# Side-chain substitutions in an antibody Fv directed at YukD

The starting design was an antibody Fv modelled against YukD, a protein of the WXG100 secretion system of Pseudobutyrivibrio xylanivorans. All structures and effects on binding described here were computed, and none has been tested experimentally.

Target sequence: MKDKMIIEFCWGDSRQDIEVPRSLTCDELIYSLNEGIGLGLDVNNPDSFSFSCDIAKGEIRGEKSLEDVGLMDGAVVRLVE

Starting Fv: VH: QVQLVQSGAEVKKPGSSVKVSCKASGGTFSNYLISWVRQAPGQGLEWMGWIIPNNGRTNYAQKFQGRVIITADESSNTAYMELNSLKSEDTAVYYCAKQENEGFSGPFFYFFEPLDIWGQGTMVTVSS VL: DIVLTQTPLSLPVSLGDQASISCRSSQSLSYSFLDKLRHWYLQKPGQSPKLLIYKASNRFSGVPDRFSGSGSGTDFTLKISRVEAEDLGVYFCSQIGSKGRRTFGAGTKLELK

Residues are numbered sequentially along each chain, not by an antibody scheme, and binder residues carry the prefix VH or VL.

CDR-H3 lay across a target helix and a neighbouring strand. VH F108 packed against target I18, S32, L33 and I37, VH F111 against E35 and G36, and VH F112 against E28 and Y31. In CDR-L1, VL F33, L34 and L37 gathered around target Y31, while VL Y31 rested on target D27 and V43. Each variant was built on and compared with the best design so far, called the template.

## VL I96L

The VL I96L variant's predicted grip on the target was about the same as before. In CDR-L3, leucine packed against target Y31, which isoleucine had only grazed. Contacts were traded elsewhere: VH R57 gained a hydrogen bond to the target E35 backbone, while VH S105 and VL S98 lost theirs to the target. These changes may have cancelled out, and the template was unchanged.

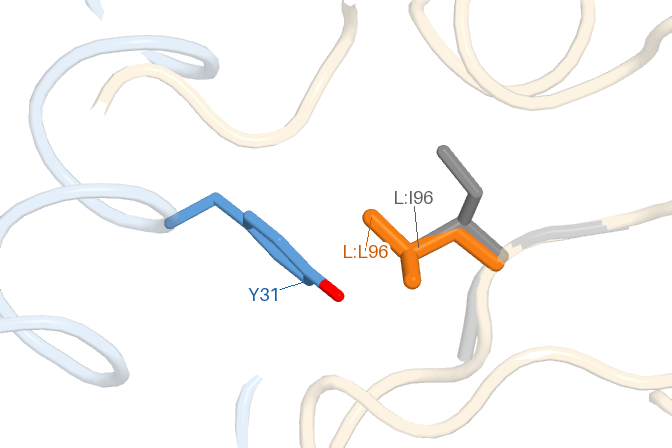
VL I96L beside target Y31, with the old binder laid onto the new pose, the old side chain gray, the new one orange and the target blue. The close-ups each come from a single predicted structure, whose polar contacts are dashed; the description keeps to bonds found in a majority of the models.

## VH F104Y, F108S, F112M and VL S32T

The binding prediction for VH F104Y, F108S and F112M with VL S32T was a loss. The variant could not be placed reliably and was set aside. Serine at VH 108 removed a ring from the hydrophobic patch around target I18, L33 and I37, a plausible cause. However, the contacts of VH F112 and the hydrogen bond from VL S32 to target E63 were also at stake.

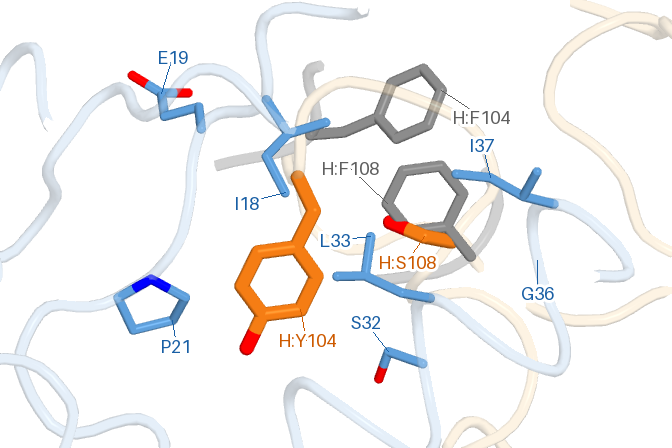
VH F108S and F104Y with target I18, E19, P21, S32, L33, G36 and I37.

## VH G103Q, G106S and VL Y31F, I96L

Combining VH G103Q and G106S with VL Y31F and I96L improved predicted target engagement. The pose shifted, and VL F31 packed against target Y31, V43 and N44, where tyrosine had met D27 and V43. VH Q103 hydrogen-bonded to target K4 through its backbone, and VH F104 and F108 reached target P21 and L24, respectively. VH S106 and VL L96 made only glancing contact. No single mutation could be credited from this comparison, and all four entered the template.

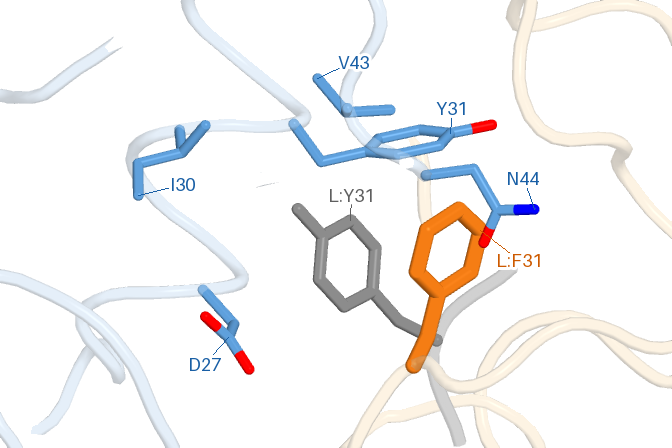
VL Y31F with target D27, I30, Y31, V43 and N44.

## VH F108R, F112Y and VL S32D

With VH F108R, VH F112Y and VL S32D, recognition of the target was expected to deteriorate sharply. No dependable pose emerged. VH F108 had sat among target I18, V20, L24, L29 and L33, greasy surroundings for a charged arginine. Aspartate at VL 32 would also have faced the like charges of target D27 and E63. Either mismatch could have contributed, and the template was retained.

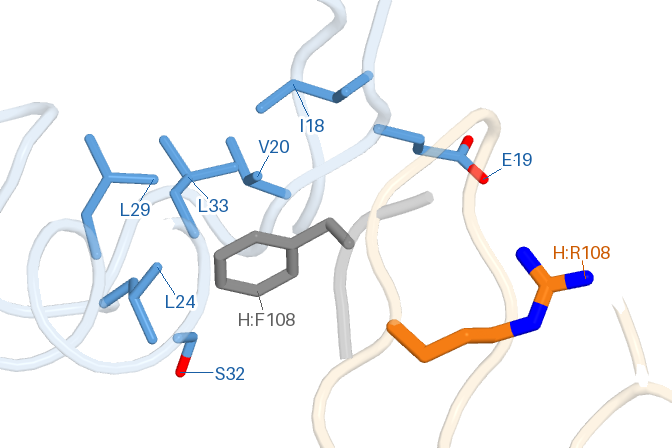
VH F108R, laid onto the earlier design's pose, with target I18, E19, V20, L24, L29, S32 and L33.

## VL F31Y

The modelled grip of the VL F31Y variant was looser than before. Tyrosine still packed against target Y31 and V43 but lost N44. The two side chains differ only by a hydroxyl, which suggested that this site accommodated a plain nonpolar ring more readily. Phenylalanine stayed.

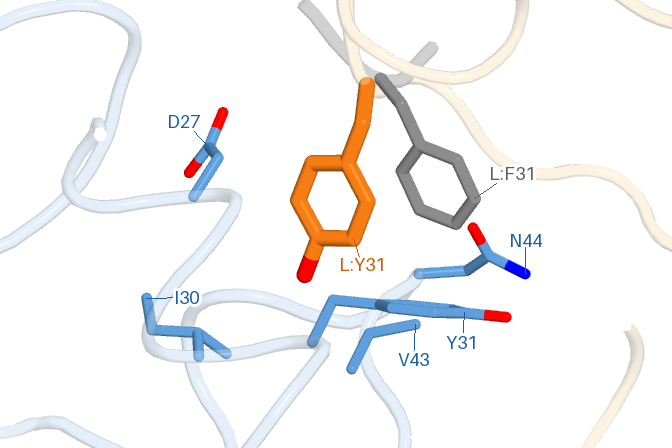
VL F31Y with target D27, I30, Y31, V43 and N44.

## VH F112H

The binding prediction for VH F112H was a probable loss. Phenylalanine had packed against target E28 and Y31, whereas histidine merely brushed E28. The smaller, more polar ring may have covered this face of the helix less well. The mutation was not kept.

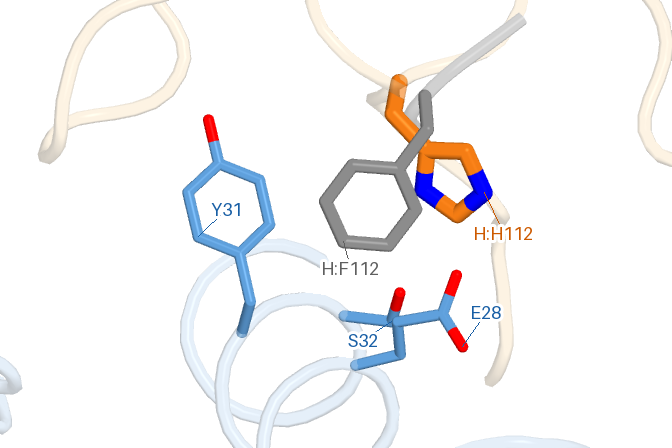
VH F112H with target E28, Y31 and S32.

## VH Q103G and VL F31Y, L96I, S98E

VH Q103G together with VL F31Y, L96I and S98E reduced predicted engagement relative to the template. The pose was too uncertain to read contacts from. VL F31Y had already been unfavourable alone and may explain the decline, so little could be concluded about the other mutations. None was carried forward.

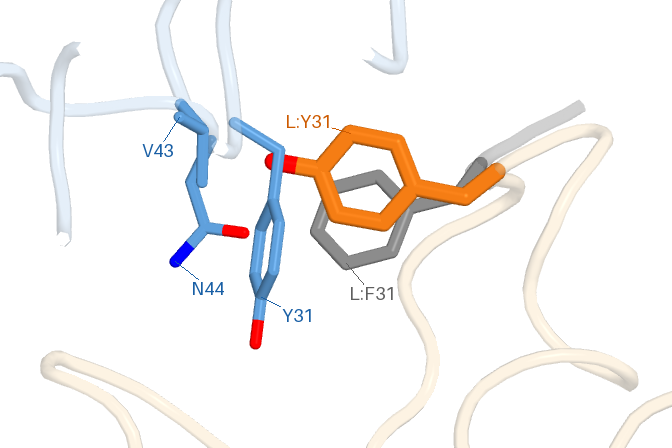
VL F31Y with target Y31, V43 and N44.

## VH Q103G, F112L and VL G100S

With VH Q103G, VH F112L and VL G100S, recognition was expected to improve. VL S100 kept the backbone hydrogen bond to target Y31, and added packing and a hydrogen bond with target E35. VH G103 still bonded to target K4, showing that this contact needed no side chain. VH L112 packed against target E28 but gave up Y31. Meanwhile, VH F108 moved from target V20 and L24 towards Q16, G36 and I37.

The new serine bond was a plausible source of the gain, although it was not tested alone. This variant became the template.

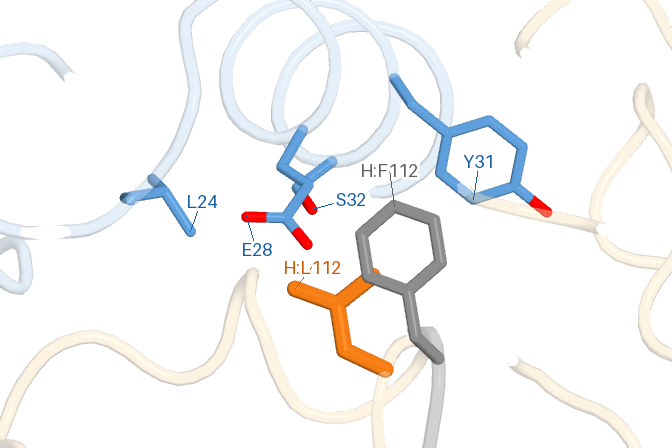
VH F112L with target L24, E28, Y31 and S32.

## VH G103W, F109Y and VL S32I, G97V

The variant carrying VH G103W and F109Y with VL S32I and G97V had a far looser predicted grip. It found no reliable placement and was discarded. Both glycines had bonded to the target through their backbones, at K4 and Y31, and bulky replacements may have obstructed that approach. VH Y109 brought a hydroxyl to the patch formed by target I18, V20, L24 and L29, while VL I32 could not supply serine's bond to target E63.

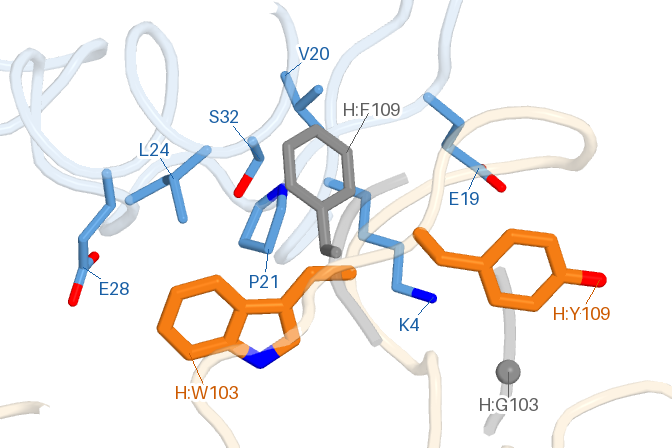
VH F109Y and G103W with target K4, E19, V20, P21, L24, E28 and S32.

## VL K99G

The binding prediction for VL K99G was a loss. Lysine and glycine both lay at the fringe of target Y31 and E35, so the contacts did not explain the result. Glycine may have loosened CDR-L3, or the positive charge may have been useful near an acidic surface. Lysine was retained.

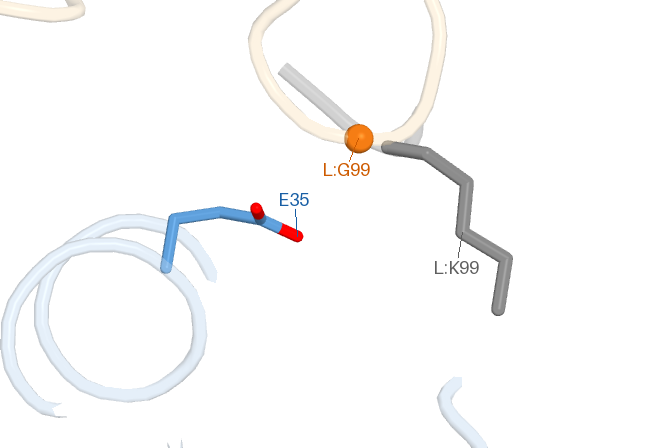
VL K99G near target E35.

## VH F108K and VL F31E, L96Y, S98Y

VH F108K combined with VL F31E, L96Y and S98Y greatly reduced computed engagement. The model settled on no trustworthy pose. Charges replaced both the VH ring on target I18, L33 and I37 and the VL ring on target I30, Y31 and V43. Losing that nonpolar packing was a likely cause, though the added tyrosines might also have crowded target Y31. The template stood.

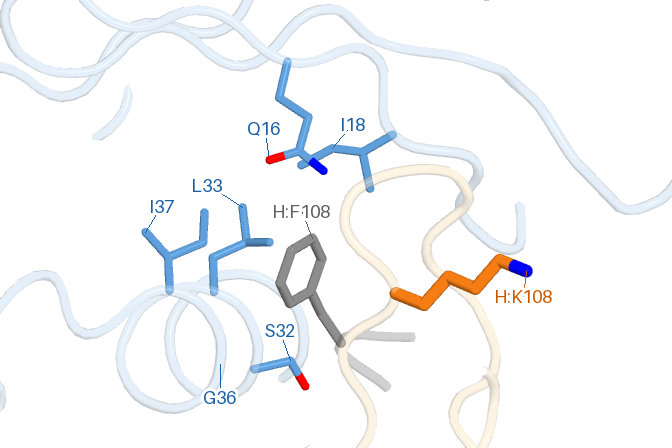
VH F108K, laid onto the earlier design's pose, with target Q16, I18, S32, L33, G36 and I37.

## VH F104N, F108N, F109M and VL F31K

With VH F104N, F108N and F109M plus VL F31K, recognition was predicted to deteriorate severely. The binding position was again unresolved. The VH phenylalanines had covered the target from K4 and P21 across to L33 and I37, and VL F31 had covered V43. Their polar or flexible replacements probably could not reproduce that broad, flat contact. All four rings were kept.

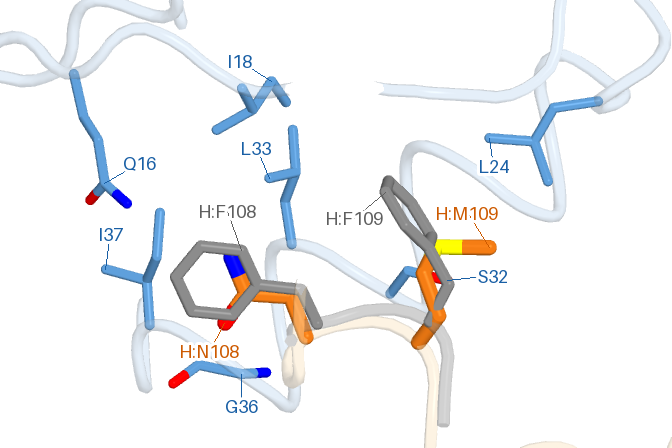
VH F108N and F109M with target Q16, I18, L24, S32, L33, G36 and I37.

## VL S98D

The VL S98D variant's predicted grip was tighter than before. Serine had lightly touched target Y31 and E35, and aspartate only skimmed Y31, so no new contact accounted for the gain. An effect on the shape of CDR-L3 was possible but unproven. The mutation joined the template.

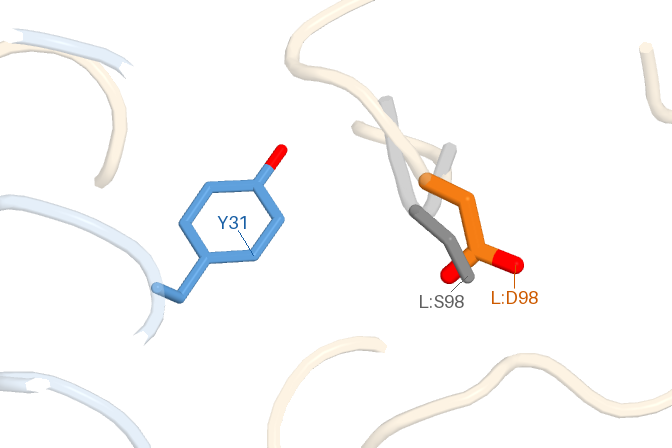
VL S98D near target Y31.

## VL L34I

The binding prediction for VL L34I was a large loss. Leucine had packed against target Y31, whereas isoleucine held no stable contact. Hydrogen bonds from VL S30 to target N44, VL S32 to target E63 and VH R57 to target G36 also disappeared, despite some new packing elsewhere. Isoleucine branches closer to the backbone, which may have disturbed the seating of CDR-L1. Leucine remained.

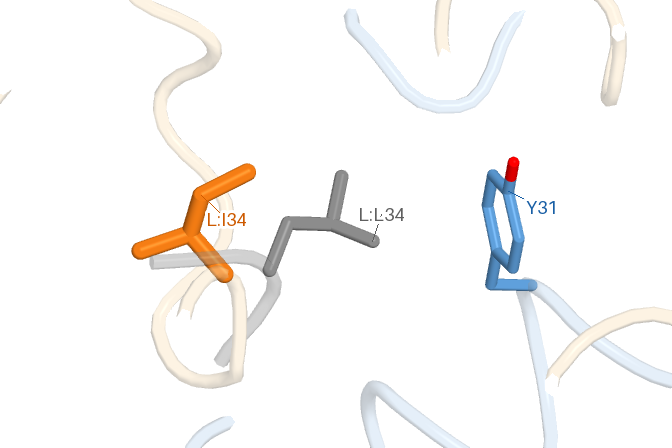
VL L34I near target Y31.

## VH W50N

VH W50N reduced predicted engagement relative to the template. This CDR-H2 tryptophan had only grazed target E35, and asparagine made no lasting contact. Yet VH R57 lost its bond to the target G36 backbone, and VL S100 its bond to target E35. The large ring may therefore have supported neighbouring residues, and it was retained.

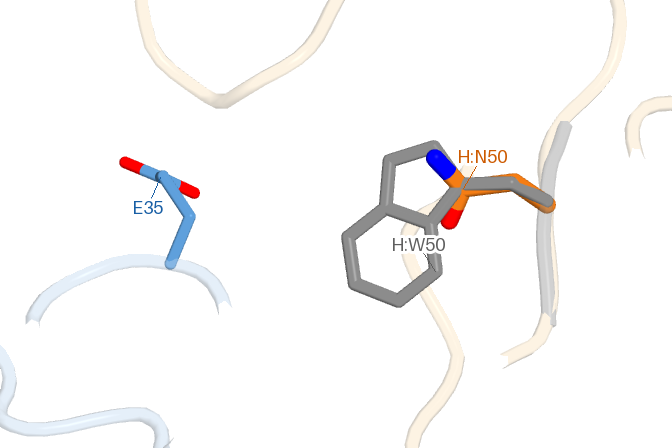
VH W50N near target E35.

## The final design

The best design was the VL S98D variant. It differed from the start by VH G106S and F112L and by VL Y31F, I96L, S98D and G100S. Its predicted binding was far better than that of the starting Fv, with moderate confidence in the modelled interface.

Final Fv: VH: QVQLVQSGAEVKKPGSSVKVSCKASGGTFSNYLISWVRQAPGQGLEWMGWIIPNNGRTNYAQKFQGRVIITADESSNTAYMELNSLKSEDTAVYYCAKQENEGFSSPFFYFLEPLDIWGQGTMVTVSS VL: DIVLTQTPLSLPVSLGDQASISCRSSQSLSFSFLDKLRHWYLQKPGQSPKLLIYKASNRFSGVPDRFSGSGSGTDFTLKISRVEAEDLGVYFCSQLGDKSRRTFGAGTKLELK

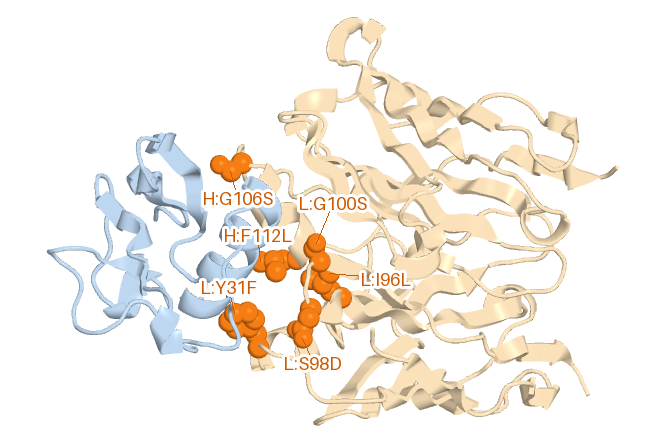
The final complex, with the target pale blue, the binder pale orange and side chains that differ from the start as orange spheres.

## What the target wants from a binder

The predictions favoured phenylalanines at VH 108 and 109 over the hydrophobic patch of target I18, V20, L24, L29, L33 and I37, with VH F104 against target P21. Every variant replacing these rings fared worse, although each carried other mutations too. Around target Y31, single mutations gave firmer evidence for phenylalanine over tyrosine at VL 31 and leucine over isoleucine at VL 34. At VH 112, leucine was accepted in combination, while histidine was probably unfavourable.

At the polar rim, the favoured design used serines at VL 30, 32 and 100 to bond with target N44, E63 and E35, and VH R57 to bond with the backbone of target E35 and G36. Glycines at VH 103 and VL 97 sufficed for backbone contacts. The predictions also favoured VH W50, VL D98 and VL K99, despite their slight contact with the target. They argued against charged or small polar residues on the hydrophobic patches, and against assuming that a similar side chain, or a peripheral position, makes a mutation harmless.